Point mutations in a minibinder designed against a Myxococcota JAB domain-containing protein

The starting design was a 75-residue, three-helix minibinder, modeled with its first two helices lying against a JAB domain-containing protein from Myxococcota. All structures and effects on binding described here were computed, and none was tested by experiment.

Target sequence, possibly one domain of the protein: MAKASLPMNEHPQYPGLPWVTGDLTIAAEVLEEIEAHARAEYPSECCGFVFGPADQARRLDASTREENEADKYHRMDPETFPRTSKEYFKINELRASRTMEEAEKAGRPLKVVYHSHCDAGAYFSDEDKATFSQNGTLMWPCAFLVVSVQEGEVVERKLWVHVPGSDDFQESPLMVR

Starting binder sequence: MSEPERLERYLKRFLQFFKRLKDRFLRRFAKNGNPEEAVKVFKKMFKNNLEYVEDEAEKKALRKIFEKFLEELLQ

Co-folded model of the target and the binder:
Amino acid sequence: MAKASLPMNEHPQYPGLPWVTGDLTIAAEVLEEIEAHARAEYPSECCGFVFGPADQARRLDASTREENEADKYHRMDPETFPRTSKEYFKINELRASRTMEEAEKAGRPLKVVYHSHCDAGAYFSDEDKATFSQNGTLMWPCAFLVVSVQEGEVVERKLWVHVPGSDDFQESPLMVR
Amino acid sequence: MSEPERLERYLKRFLQFFKRLKDRFLRRFAKNGNPEEAVKVFKKMFKNNLEYVEDEAEKKALRKIFEKFLEELLQ
Repeated sequence: MAKASLPMNEHPQYPGLPWVTGDLTIAAEVLEEIEAHARAEYPSECCGFVFGPADQARRLDASTREENEADKYHRMDPETFPRTSKEYFKINELRASRTMEEAEKAGRPLKVVYHSHCDAGAYFSDEDKATFSQNGTLMWPCAFLVVSVQEGEVVERKLWVHVPGSDDFQESPLMVR
Repeated sequence: MSEPERLERYLKRFLQFFKRLKDRFLRRFAKNGNPEEAVKVFKKMFKNNLEYVEDEAEKKALRKIFEKFLEELLQ
């Protein structure tokens, strides 16, 4: 069983972006804001972005709330998008791509995408995996934070990172400072 | 700097999402004998993404890139 994980320094697809392999430190006030967002949107899933300075590669010190477009997609075509915001999240892809480009230019890259689960654990679902990995290729150059809100209270948070060469993800440490 | 290259980077995640759904959409709408309904849904998704683009010249350029991509994908 050679799957015992040692943290990778960099993801093979994203040399120079060490945050993609996790082991991140988040400012307490940023985590508090993310959890407030998750509580405020309950019983709908929330989502957003987390940023930090390029010269402190594993540091997270700012976040933005993003619109969960799940209900818009459900209304567009409920057969293809049967889930609502109560159990699904959808971020605008053009906004995400623009935000990533602008953040990199500002020296404060987007390092984490977060979303919440409502009345469920902070696991990384098959839908999450399919969104962010295709045929072993990580599609977004970031790590992923899942926050579990149960009965309106945040009870759990887990950081997930891609396992290179697979469509799987694994837990990675998230420290609060 | 190539403006088409920059705009293609903006579209990258949307177009990859679209490719991931392609087989399901085409099978569903091919069963109904009307693949043009799949094209309509894809255009609505793209239009929704454009809501966050404020510059009209940029929107026009992005539409052109999307339409070329759609033609190539649906051959």

Binder helix 1 ran the length of the site. At one end, its Y10, L11, R13 and F14 met the target helix spanning E93 to E101. Farther along, its F17, L21, F25 and R28 met the target loop spanning D77 to F81. Helix 2 lay against target Y73 and M76 and reached N92, while helix 3 contributed a salt bridge to target R98. Each trial made one mutation in the template, meaning the best binder design up to that point.

1. E51P replaced a helix 2 glutamate that formed a salt bridge with target K72. Predicted affinity fell sharply, and the variant could not be placed on the target with confidence. Proline has neither a charge nor a backbone amide hydrogen, so it probably disturbed the end of the helix as well as removing the ion pair.

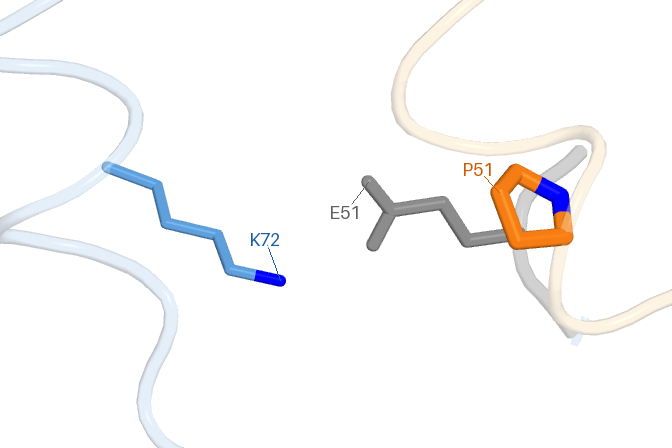
E51P laid onto the template's pose near target K72, with the old side chain in gray, the new one in orange and the target residue in blue. Each close-up shows one of several predicted models, with close polar atoms joined by dashes; the description keeps to bonds found in a majority of the models.

2. R24N changed a helix 1 arginine that only grazed target T80. The variant ranked about level with the template, which was retained. Asparagine made similarly marginal contact with T80, suggesting that the length and charge of this arginine contributed little in the starting design.

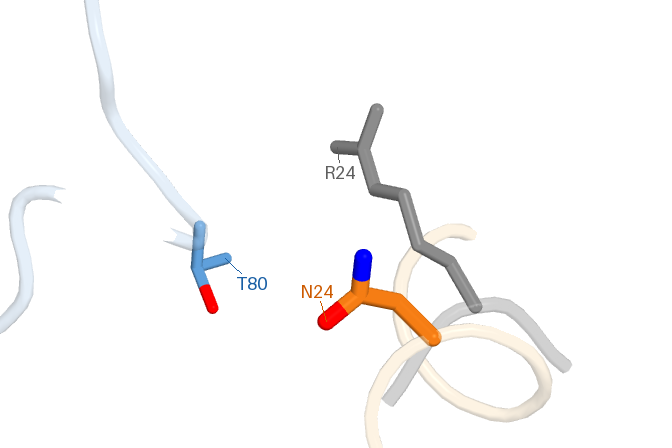
R24N beside target T80.

3. E58H altered the helix 3 glutamate paired with target R98. The mutation was computed to be unfavorable. Histidine found no stable partner on the target. Binder F14 gained packing against target L94, but binder R13 and F14 lost theirs against target E93, and binder Y10 lost its backbone hydrogen bond to target S97. A mostly neutral histidine is a poor substitute for a carboxylate beside arginine, and the salt bridge may have helped keep helix 1 seated.

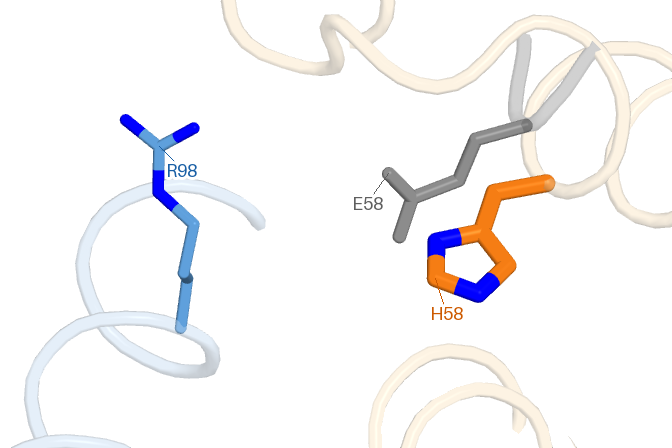
E58H with target R98.

4. N49L replaced a helix 2 asparagine that hydrogen-bonded to target Y73 and E93 and to the backbone of E93 and L94. It also packed against target L94 and bonded through its own backbone to target N92. Predicted affinity rose, and the variant became the template. Leucine kept the backbone bond and packed against N92, E93 and L94. Polar groups pay a price for leaving water, and the asparagine's hydrogen bonds may have repaid it poorly. A nonpolar side chain of similar size could fill the space without that cost.

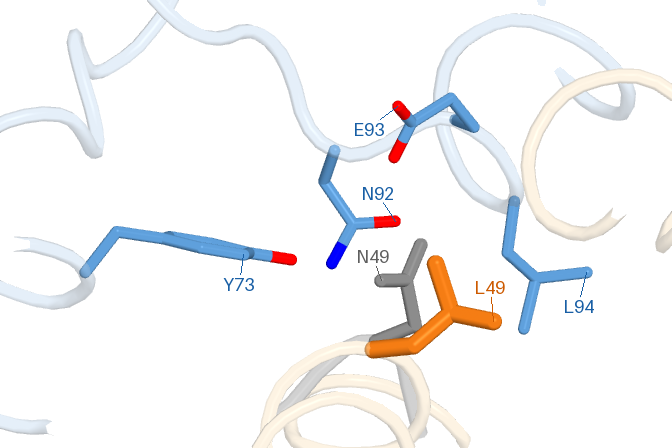
N49L among target Y73, N92, E93 and L94.

5. N48H, made in the N49L template, changed the neighboring asparagine, which hydrogen-bonded to target E69 and rested against M76. By the model, this variant was much less likely to bind. Histidine kept both contacts and added packing against target E69 and Y73. At the other end of the interface, binder E3 and R6 gained salt bridges to target K105 and E104, respectively, while binder Y10 lost its hold on target E101 and binder R13 left target E93. The local contacts did not explain the result, although the larger ring may have shifted the binder as a whole.

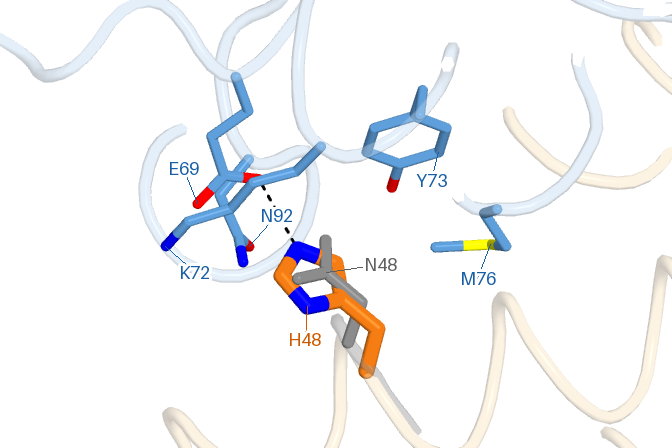
N48H with target E69, K72, Y73, M76 and N92.

6. E51K reversed the charge of the glutamate that paired with target K72 and, in this template, also lay near the like-charged target E69. The variant ranked far worse. No reliable bound arrangement emerged, so the lysine's contacts could not be assessed. Any relief of repulsion from E69 was presumably outweighed by placing a positive charge opposite K72. Together with E51P, this pointed to the salt bridge as important.

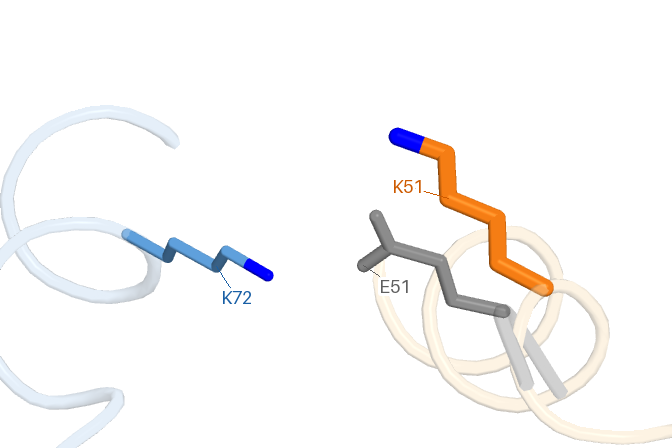
E51K laid onto the template's pose, with target K72.

7. R27H exchanged a helix 1 arginine that had no persistent contact with the target. Predicted affinity was essentially unchanged, and the mutation was not carried forward. Histidine did not engage the target either, as would be expected for a position outside the working interface.

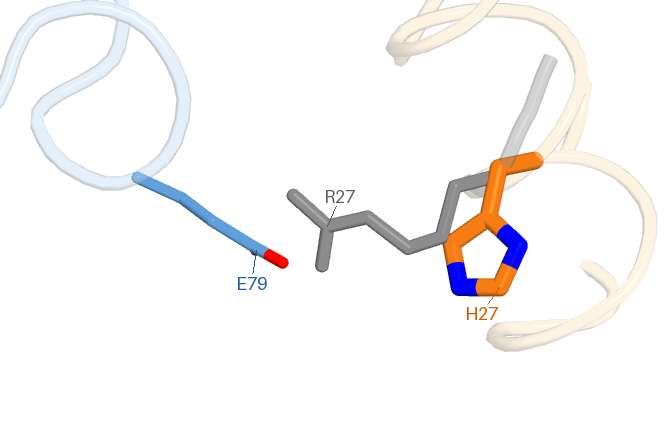
R27H with target E79.

8. F17R replaced a helix 1 phenylalanine that packed against target Y73, F81 and K90. The model made this variant less likely to bind. The binder adopted a different pose, in which the arginine had no steady partner. Two aromatic rings and the hydrocarbon stem of a lysine form a natural seat for phenylalanine. Arginine was probably too polar for that seat, and its charge would also have faced that of K90.

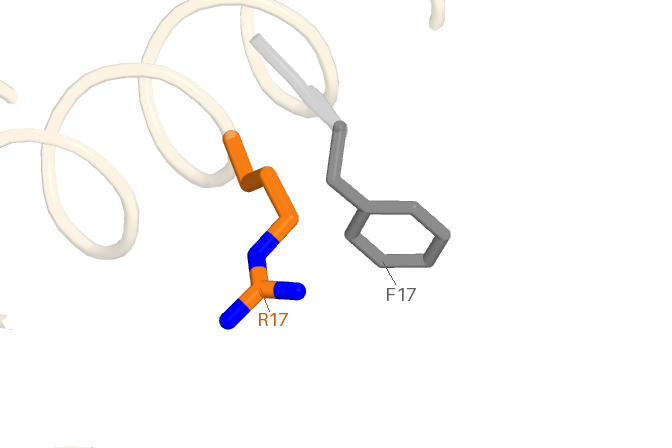
F17R, with the template binder laid onto the variant's pose.

9. V41R changed a helix 2 valine that lay against target D77. Predicted affinity fell. Arginine preserved the packing and formed a salt bridge with D77. Elsewhere, binder R20 gained contact with target Q134, and binder Y10 lost packing against target S97. The new ion pair may have been worth less than the cost of ordering and partly desolvating a long, flexible side chain, particularly as binder R28 already paired with D77.

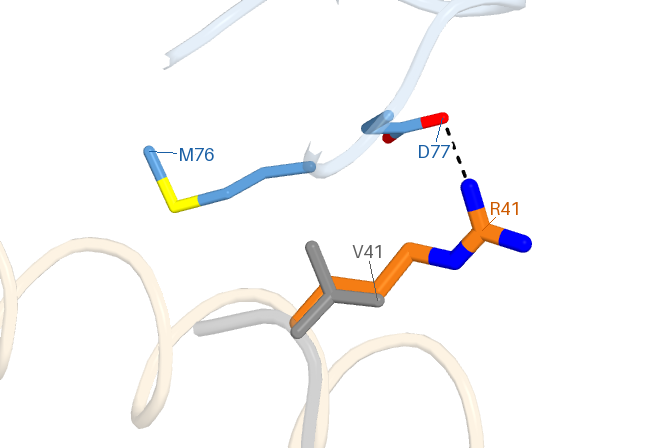
V41R near target M76 and D77.

10. Q16M replaced a helix 1 glutamine that packed against target Q134 and M139. The change was computed to be strongly unfavorable. Methionine retained only the M139 contact. Binder R9 and R13 gained salt bridges to target E104 and E101, respectively, but R13 lost its packing against target E93 and its hydrogen bond to S97, and binder Y10 lost its hydrogen bond to target E101. Glutamine's amide may suit this partly polar spot better, although the small local change did not readily account for so large an effect.

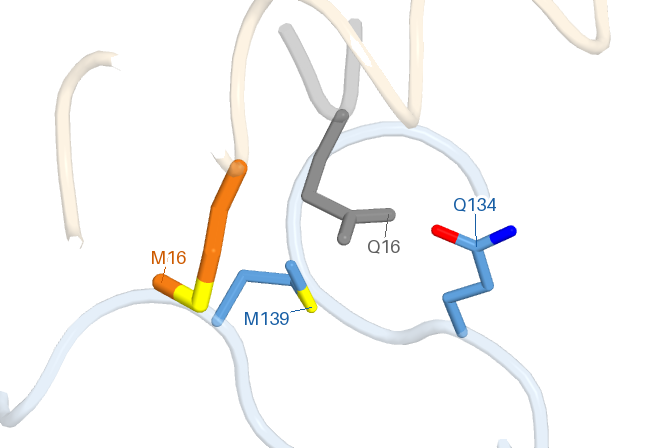
Q16M with target Q134 and M139.

11. V41Y put an aromatic residue in place of the valine that touched target D77. The variant ranked worse than the template. Tyrosine packed against D77 and hydrogen-bonded to it. Binder E3 and R6 gained salt bridges near the start of helix 1, while binder Y10 and R13 lost contact with target E101 and E93, respectively. Both substitutions at position 41 thus added a local interaction and disturbed distant ones, suggesting that a compact side chain let the binder sit better.

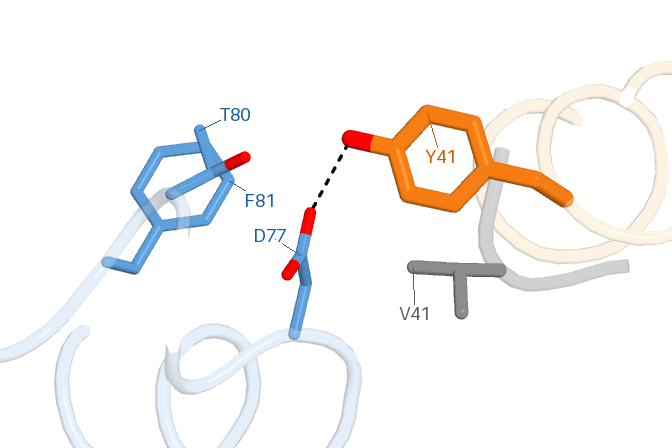
V41Y with target D77, T80 and F81.

12. Y52V changed a tyrosine in the loop after helix 2 that hydrogen-bonded to target E67 and leaned on R95. Predicted affinity fell steeply, and the model gave no trustworthy placement of the binder. Valine lacks both the hydroxyl and the reach needed for those contacts. Its branching close to the backbone may also have been awkward at the exit from the helix.

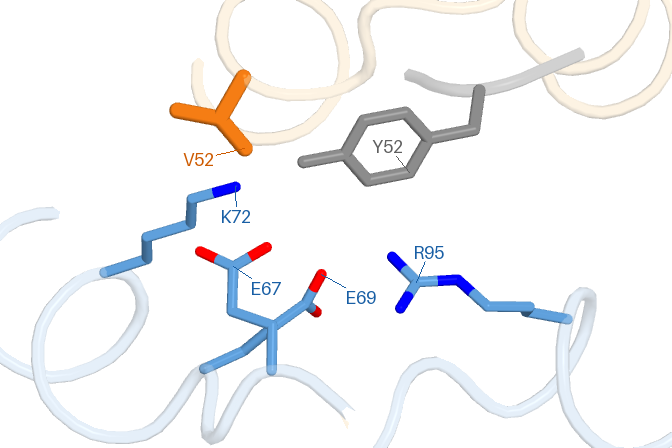
Y52V laid onto the template's pose, with target E67, E69, K72 and R95.

13. R28N shortened a helix 1 arginine that formed salt bridges with target D77 and E79, packed against E79 and hydrogen-bonded to T80. Binding became far less likely, by the model. Asparagine made no lasting contact with the target. Binder N48 gained hydrogen bonds to target K72 and Y73, whereas binder Y10 and R13 lost theirs to target E101 and S97. The acidic loop apparently called for a long, positively charged side chain, and a short neutral amide offered neither feature.

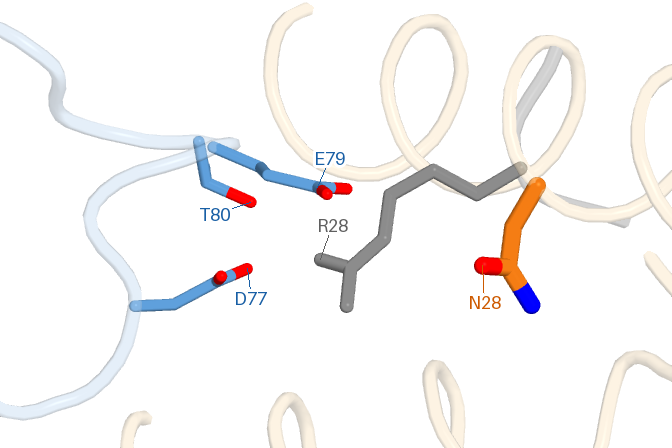
R28N with target D77, E79 and T80.

14. F14K substituted lysine for a helix 1 phenylalanine that packed against target E93. This was computed to be highly unfavorable, and the complex was too uncertain for contacts to be assigned. Although lysine could in principle pair with E93, the ring probably served as nonpolar filling in a sheltered position, where burying a charge would be costly.

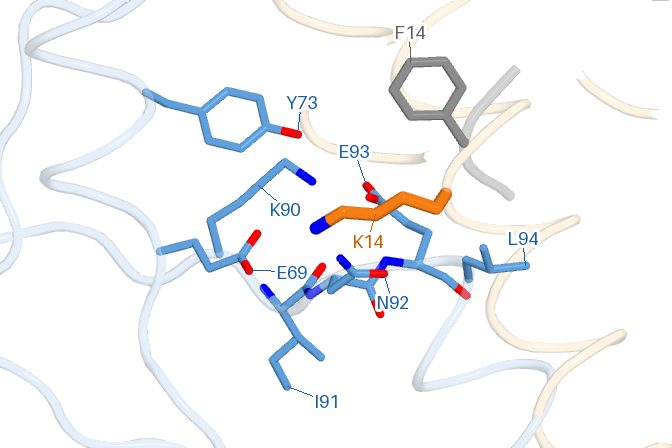
F14K laid onto the template's pose, with target E69, Y73 and K90 through L94.

15. F14V replaced the same phenylalanine, next to target E93, with a smaller nonpolar residue. Predicted affinity fell, though less than with lysine. Valine packed against target L94 instead, binder F17 picked up contact with target E93, and binder L49 lost its packing against both. The two trials suggested that nonpolar character mattered at position 14, and that the ring's bulk also helped position its neighbors.

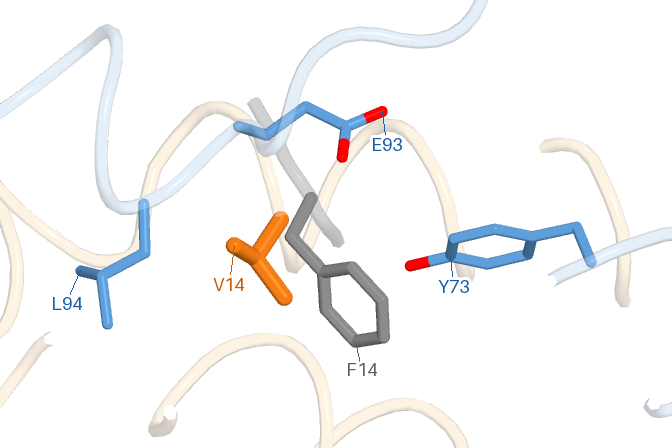
F14V with target Y73, E93 and L94.

16. V53W enlarged a loop valine that only brushed target L94 and R98. The variant ranked better and became the template. Tryptophan packed against both residues, and binder L62 in helix 3 also came into contact with target L94. In exchange, binder L49 lost packing against target E93, and binder Y52 lost its contacts with target E67 and R95. The broad indole ring probably covered a surface that valine could scarcely reach, since it suits both a leucine side chain and the stem and flat head of an arginine.

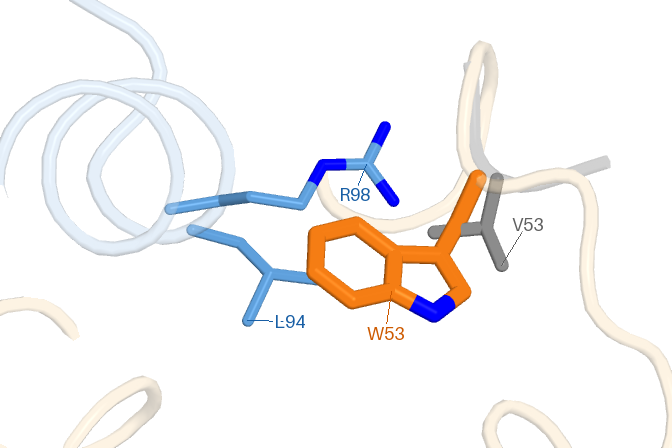
V53W with target L94 and R98.

The best design overall was N49L/V53W, which ranked far better than the starting design and had a confidently predicted interface.

Final binder sequence: MSEPERLERYLKRFLQFFKRLKDRFLRRFAKNGNPEEAVKVFKKMFKNLLEYWEDEAEKKALRKIFEKFLEELLQ

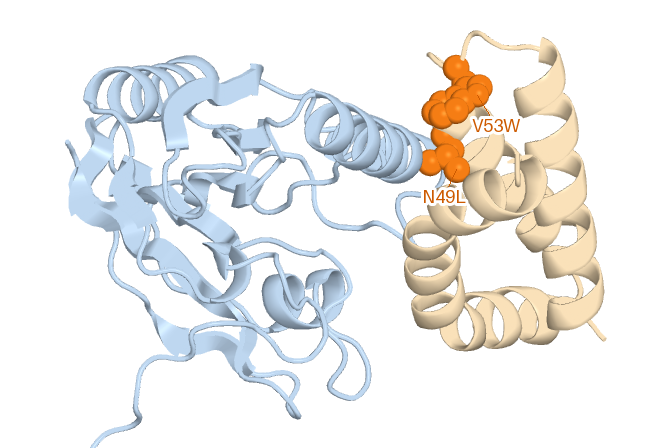
The final complex, with the target in pale blue, the binder in pale orange and the N49L/V53W side chains as orange spheres.

The predictions favored a binder that covered the surface around target L94 with nonpolar side chains. Leucine at binder position 49 and tryptophan at 53 each raised predicted affinity, and binder Y10 and L62 joined them on that surface in the final model. Phenylalanine was preferred over the alternatives tried at binder position 14, against target E93, and at 17, against target Y73, F81 and K90. Binder L21 and M45 also packed against target F81 but were not varied.

Around this center, the predictions favored keeping complementary charges: binder R28 opposite target D77 and E79, binder E51 opposite target K72 and, as tested in the starting design, binder E58 near target R98. They also favored the binder's amides at 16 and 48, compact valine at 41 and tyrosine at 52. Neither E58 nor Y52 held a steady target contact in the final model, so their value may depend on the template or lie partly in shaping the binder. Positions 24 and 27 each tolerated the one substitution tried.

The changes disfavored by the model were charges at the aromatic positions, proline at the end of helix 2, shortened side chains at 14, 28 and 52, and added bulk at 41 and 48. New contacts alone were a poor guide, because several variants that gained them ranked worse while binder Y10 or R13 loosened its hold on target E93, S97 or E101. The predictions favored added nonpolar packing that left those helix 1 contacts in place.